# Nanobody substitutions at the interface with a Caulobacter HicB-like antitoxin

The target was the HicB-like antitoxin of toxin-antitoxin system domain-containing protein from Caulobacter.

Target sequence: MIRRRNYRIVLKTLSVEDGGGYLATVPDLPGCMSDGATEAEVLTNIEDAIAQWIDHALSEGRKIPEPDRHYRYGT

Starting nanobody, numbered sequentially along the chain: EVQLVESGGGLVQAGGSLRLFCAASGFTVSEYYISWLRQAPGKRREWVALIGKGGAKLYADSVKDRFTISRDNAKNTVSLQMNSLKPEDTAIYFCARLPPFRNPEDESDYAYWGQGTQVTVSS

The two are predicted to dock like this:
Amino acid sequence: MIRRRNYRIVLKTLSVEDGGGYLATVPDLPGCMSDGATEAEVLTNIEDAIAQWIDHALSEGRKIPEPDRHYRYGT
Amino acid sequence: EVQLVESGGGLVQAGGSLRLFCAASGFTVSEYYISWLRQAPGKRREWVALIGKGGAKLYADSVKDRFTISRDNAKNTVSLQMNSLKPEDTAIYFCARLPPFRNPEDESDYAYWGQGTQVTVSS
């Protein structure tokens, strides 16, 4: 299993009108998201959502989007 | 058995409002991500709105600020309030249950669909 730890995660607080709590999304993985009442819960669940998103895409023979190239760490 | 039944569709003039309902049976709506999708004639189904397990509400850009998704856990229903309707909103509207950790914008990721309700917006 290959995990891509450098996908950017966008965390938002939601207004009461939008349901409150927190939403995490992954811009490079369309539709990959998690919502919940606490930041810790959402950030834990988004890692699982990334793994499941990738597994599902591979099962359909789709290419996995690369993380944003804007910034990378070298060795 | 898992069922989703849409209702509330109809004919409305541009600028008008309409409220759709999705009645669920066989499962609890608050335990799943539930989406509204729509299909105009000759087009693929497109995602419209989603309500998450924690209550997060997300919308397609084309309907943001005009449509509001809501959930009534006591009635086990999800609703879609549609305001400022335009002729391009004309479509069959479906509610659907999204399996865990799937892409809401990919219609192939949905396993359970209602039969749909027609919304027609006249100019």

All structures and outcomes described here were predicted by a model, and none was checked by experiment.

## CDR2 and the target strands

The first design changed binder glycine 52 to aspartate and lysine 53 to asparagine, and predicted affinity was far lower than for the starting nanobody, which served as the template. Both CDR2 residues had only grazed target Asp35, and the model could not place the variant reliably. Adding an acid and removing a base beside that carboxylate may have caused repulsion, although neither substitution was tested alone.

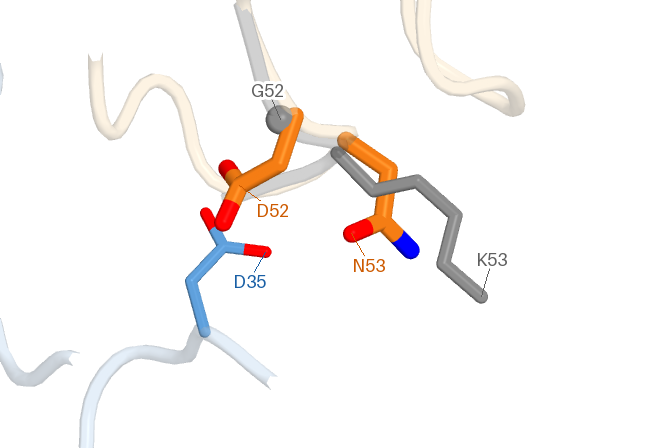
Glycine 52 to aspartate and lysine 53 to asparagine near target Asp35, with the variant laid onto the template's pose, old side chains in gray, new ones in orange and target residues in blue. Only one of the repeated predictions is pictured each time, with dashes for its possible hydrogen bonds; the description keeps to bonds found in a majority of the models.

Changing binder lysine 57 to glycine and leucine 58 to isoleucine was predicted to be damaging, so the template stayed. Lys57 had rested against target Asp18 and shared a backbone-to-backbone hydrogen bond with it, while Leu58 lay against target Leu23. No dependable pose emerged for the variant. Glycine can make the same backbone bond, but it may have loosened this stretch of CDR2, and isoleucine branches closer to the main chain, which may have spoiled the fit.

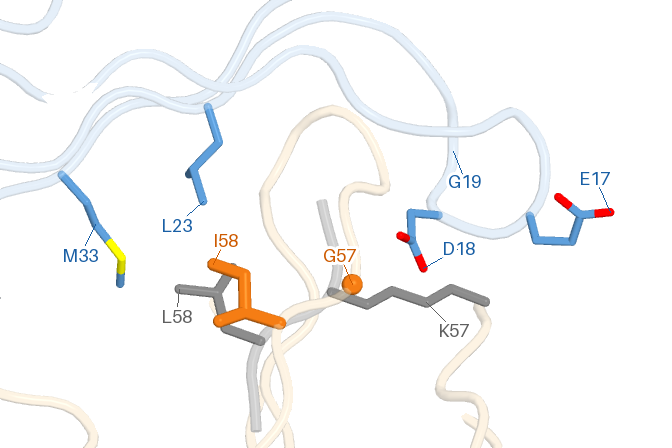
Lysine 57 to glycine and leucine 58 to isoleucine, with target Glu17, Asp18, Gly19, Leu23 and Met33.

The single substitution of binder glycine 52 to methionine gave a predicted gain. Where glycine had hardly reached target Asp35, methionine lay across Leu23, Met33, Ser34 and Asp35 on the target strands. A long, flexible, uncharged side chain can mould itself to leucine and methionine, so the benefit probably came from covering that hydrophobic surface. Binder Tyr33 lost its hydrogen bonds to the side chain and backbone of target Asp35, apparently an affordable price. This design became the template.

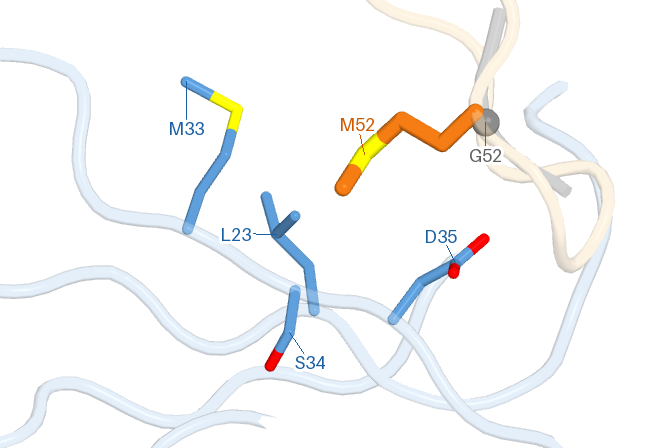
Glycine 52 to methionine, with target Leu23, Met33, Ser34 and Asp35.

## CDR3 and the target helix

In CDR3, binder aspartate 109 to tyrosine left predicted affinity about the same and was not kept. In the starting complex, Asp109 had hydrogen-bonded to target His56 and sat near the like-charged Glu60, but in the current template it had no consistent partner. Tyrosine merely brushed target Arg62. With neither side chain much engaged, there was probably little to win or lose.

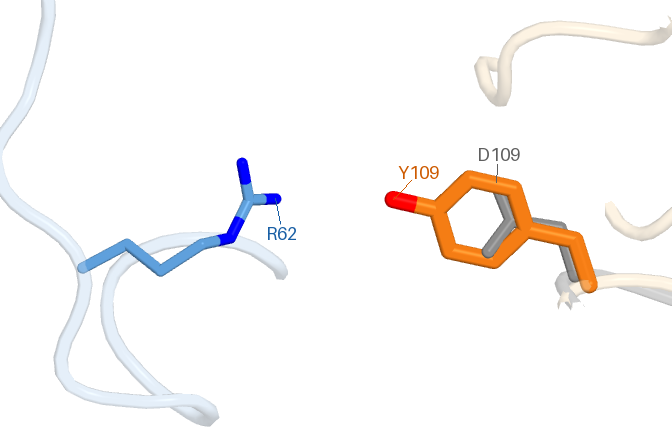
Aspartate 109 to tyrosine, with target Arg62.

Binder arginine 102 to tyrosine was predicted to be tolerated, with no clear advantage. Arginine had leaned against His56 of the target helix and hydrogen-bonded to it, and tyrosine did both as well. Each offers a flat group with hydrogen-bonding capacity, which suggested that these features counted for more than the positive charge. The template retained Arg102.

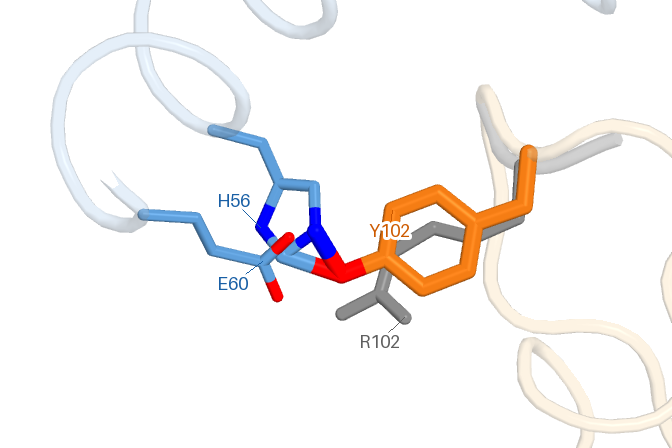
Arginine 102 to tyrosine, with target His56 and Glu60.

A design combining binder alanine 56 to glycine with phenylalanine 101 to arginine was less likely to bind, by the model, and was dropped. In CDR2, Gly56 preserved the backbone hydrogen bond to target Asp35 but lacked alanine's packing against it. In CDR3, Arg101 still met target Ala49 and Gln52, as phenylalanine had, and also reached Asp48. Elsewhere, binder Met52 lost touch with target Ser34. Looser CDR2 packing or the missing aromatic ring could each have accounted for the decline.

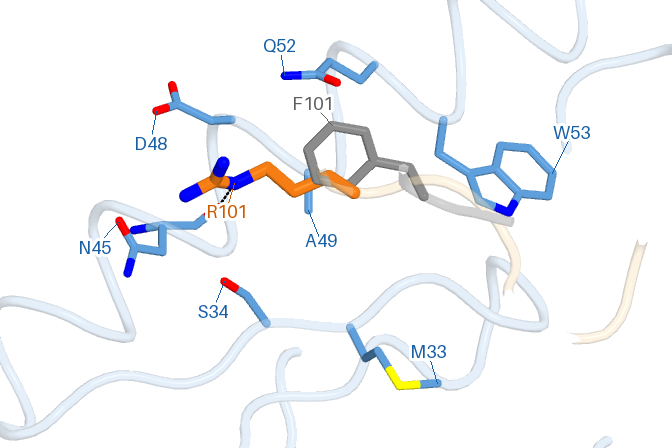
Phenylalanine 101 to arginine, with target residues including Asp48, Ala49, Gln52 and Trp53.

Substituting binder tyrosine 33 to methionine and phenylalanine 101 to aspartate produced a predicted loss. In the template, Tyr33 of CDR1 had hydrogen-bonded to the backbone of target Met33, whereas the new methionine could only rest against that residue. Asp101 left target Ala49 and Gln52 for Trp53 and His56, with a hydrogen bond to His56 and a salt bridge to Arg62, but it also came close to the negative charge of target Glu60. The new polar contacts may not have repaid that repulsion, the lost ring and the lost CDR1 bond. Neither substitution was carried forward.

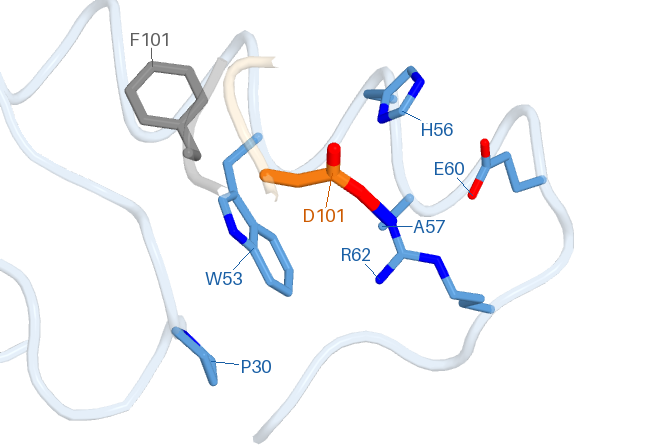
Phenylalanine 101 to aspartate, with the old binder laid onto the new pose and target residues including Trp53, His56, Glu60 and Arg62.

## The surface around target Met33 and Asp35

Back in CDR2, binder methionine 52 to lysine was predicted to be severely damaging. Methionine had spanned target Leu23 and Met33 through Asp35, and with lysine the model found no convincing arrangement of the complex. Lysine is also long and flexible, and it might have been expected to pair with Asp35. This isolated substitution therefore suggested that length was not enough, and that a charge was poorly accommodated against the hydrophobic part of the site. Met52 stayed.

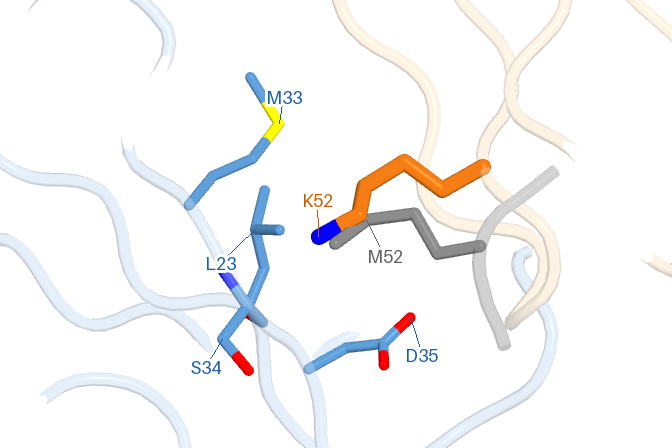
Methionine 52 to lysine, with target Leu23, Met33, Ser34 and Asp35.

With binder glycine 54 to serine and tyrosine 59 to aspartate, predicted affinity fell sharply, and the template was unchanged. Gly54 had made a backbone hydrogen bond to target Asp35, while Tyr59 only skimmed target Asp18. The variant's pose was too uncertain to interpret. A new carboxylate near the acidic Glu17 and Asp18 of the target loop was a plausible liability, though the serine hydroxyl could also have disturbed CDR2.

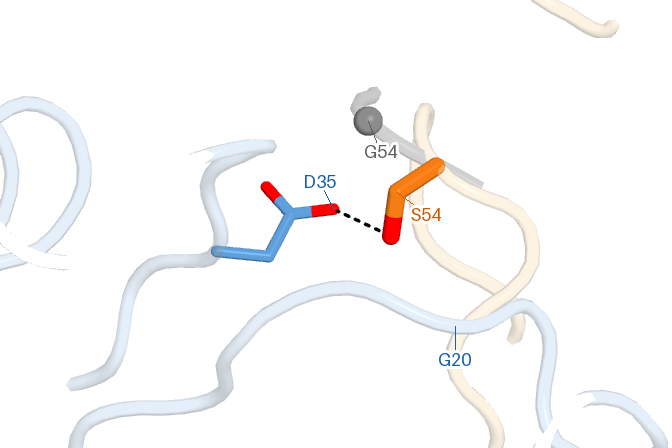
Glycine 54 to serine, with target Gly20 and Asp35.

The next design paired binder glycine 55 to tyrosine with proline 104 to leucine and was much less likely to bind, by the model. The backbone of Gly55 had hydrogen-bonded to target Asp35, and Pro104 in CDR3 had sat against target Met33. The variant could not be positioned with confidence and was set aside. Tyrosine may have been too bulky for the CDR2 turn or unsuited to its backbone angles, while removing proline may have relaxed CDR3.

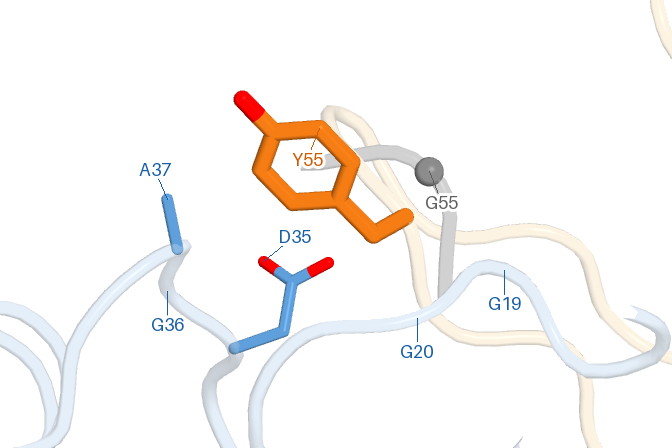
Glycine 55 to tyrosine, with target Gly19, Gly20, Asp35, Gly36 and Ala37.

Binder alanine 56 to tryptophan, together with phenylalanine 101 to isoleucine, brought a large predicted loss and was not adopted. Ala56 had fitted against target Asp35 while hydrogen-bonding to it through the backbone, and Phe101 had covered target Ala49 and Gln52. There was no trustworthy pose to compare with these contacts. An indole in place of a methyl group could have pushed CDR2 off the strand, but the isoleucine may have contributed too.

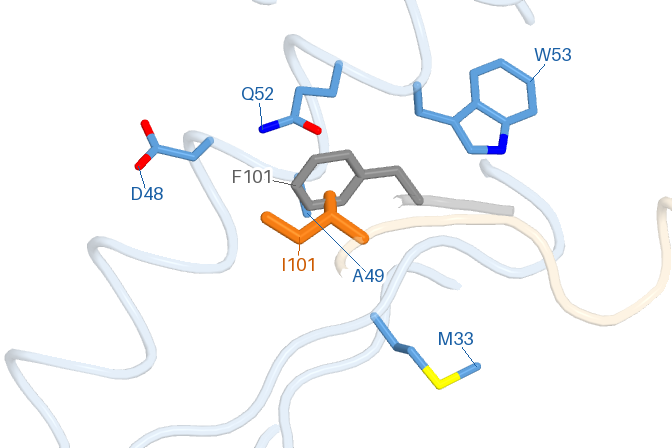
Phenylalanine 101 to isoleucine, with target Met33, Asp48, Ala49, Gln52 and Trp53.

Changing binder methionine 52 to alanine and phenylalanine 101 to tyrosine lowered predicted affinity, so the template stood. Alanine gave up methionine's reach across target Leu23, Met33 and Ser34 and made only glancing contact with Asp35, much as the original glycine had. Tyr101 kept phenylalanine's contacts with target Ala49 and Gln52. The contacts thus pointed to the shortened side chain at position 52 as the likelier cause, without proving it.

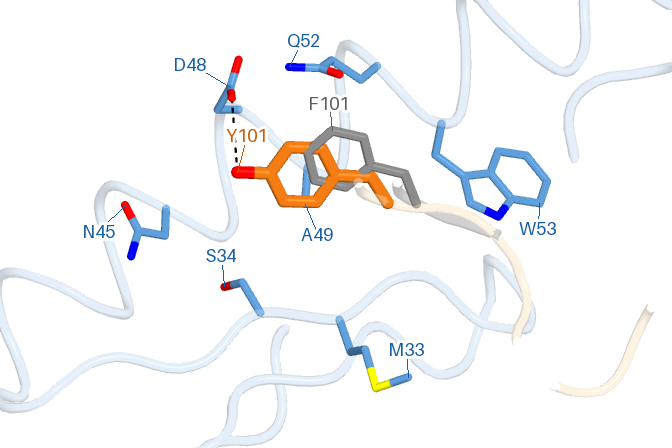
Phenylalanine 101 to tyrosine, with target residues including Asp48, Ala49, Gln52 and Trp53.

The combination of binder methionine 52 to histidine and asparagine 103 to histidine was predicted to be highly damaging and was discarded. It replaced both the CDR2 side chain that covered target Leu23 and Met33 and the CDR3 side chain that met target Gly31. The model did not settle on a binding mode. A rigid, polar imidazole probably made a poor stand-in for methionine, in line with the other variants at position 52, although the effect of His103 could not be separated.

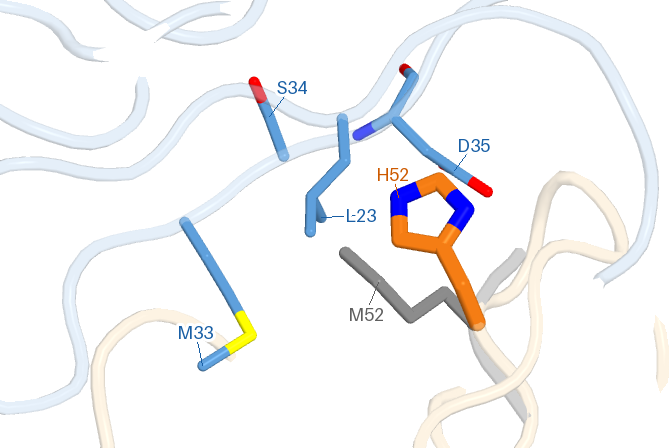
Methionine 52 to histidine, with the variant laid onto the template's pose beside target Leu23, Met33, Ser34 and Asp35.

For binder glycine 54 to arginine with alanine 56 to glycine, predicted affinity was far lower, and the template again remained. Both positions had offered backbone hydrogen bonds to target Asp35, and Ala56 had also nestled against it. Arginine might seem a natural partner for that acid, but no reliable complex was obtained. Its bulk may have crowded the turn, while the new glycine removed a methyl group and added flexibility.

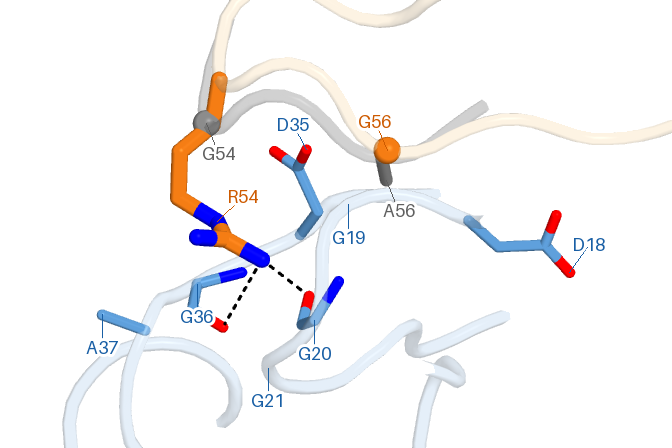
Glycine 54 to arginine and alanine 56 to glycine, with target Asp18 through Gly21 and Asp35 through Ala37.

Binder tyrosine 32 to asparagine with glycine 54 to alanine was predicted to be advantageous, and both entered the template. Position 32 in CDR1 had no persistent target contact before or after. Ala54 kept the backbone hydrogen bond to target Asp35 and added packing against Asp35 and Gly36. A methyl group seemed small enough to fill space there without displacing the backbone. That was the visible explanation, but an indirect contribution from Asn32 could not be excluded.

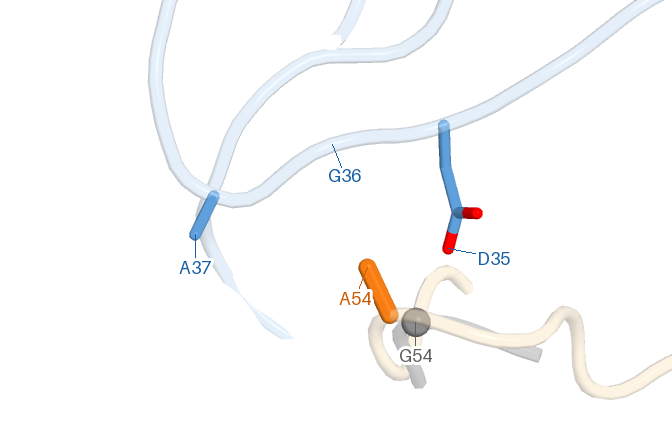
Glycine 54 to alanine, with target Asp35, Gly36 and Ala37.

## CDR3 between helix and strand

A design with binder phenylalanine 101 to tyrosine and proline 104 to arginine was more likely to bind, by the model, and became the template. In the preceding template, Phe101 had lain against target Gln52 and Trp53, and Tyr101 extended that coverage to His56. Arg104 only just reached target Met33, against which proline had packed. Broader contact with the helix may have outweighed this, but neither substitution was isolated, and the contacts showed no benefit from arginine. Tyrosine had earlier accompanied Ala52 in a predicted loss, a reminder that a pair's outcome need not apply to each member.

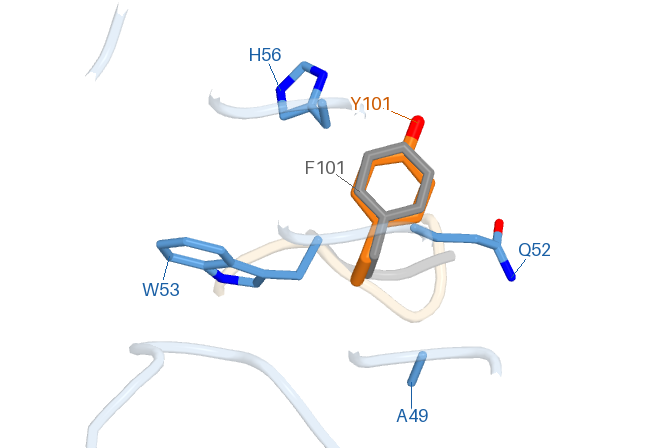
Phenylalanine 101 to tyrosine, with target Ala49, Gln52, Trp53 and His56.

## The whole interface

This last design was the best overall, carrying Asn32, Met52, Ala54, Tyr101 and Arg104. Its predicted affinity was far higher than that of the starting nanobody, although the model was only moderately confident of its interface.

Final sequence: EVQLVESGGGLVQAGGSLRLFCAASGFTVSENYISWLRQAPGKRREWVALIMKAGAKLYADSVKDRFTISRDNAKNTVSLQMNSLKPEDTAIYFCARLPPYRNREDESDYAYWGQGTQVTVSS

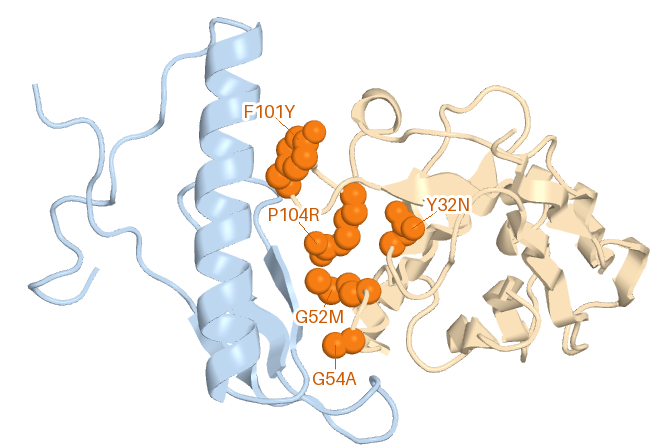
The final complex, with the target in pale blue, the binder in pale orange and side chains that differ from the start as orange spheres.

The predictions favored a binder whose CDR2 held target Asp35 through backbone hydrogen bonds from positions 54, 55 and 56, with small residues there: alanine, glycine and alanine. Beside them, position 52 was best served by methionine, long and nonpolar, lying across target Leu23 and Met33. Binder Leu50 and Leu58 also covered Met33, and Lys57 tied the backbone to target Asp18. In CDR3, the model favored an aromatic ring at position 101 against the target helix, accepted arginine or tyrosine at 102 against target His56, and placed Asn103 against target Gly31.

The predictions argued against charged, polar or very short side chains at binder position 52. With less certainty, because the substitutions came in pairs, they also disfavored bulky residues at 54 to 56, glycine at 56 or 57, nonaromatic residues at 101, and new acids near target Asp18, Asp35 or Glu60.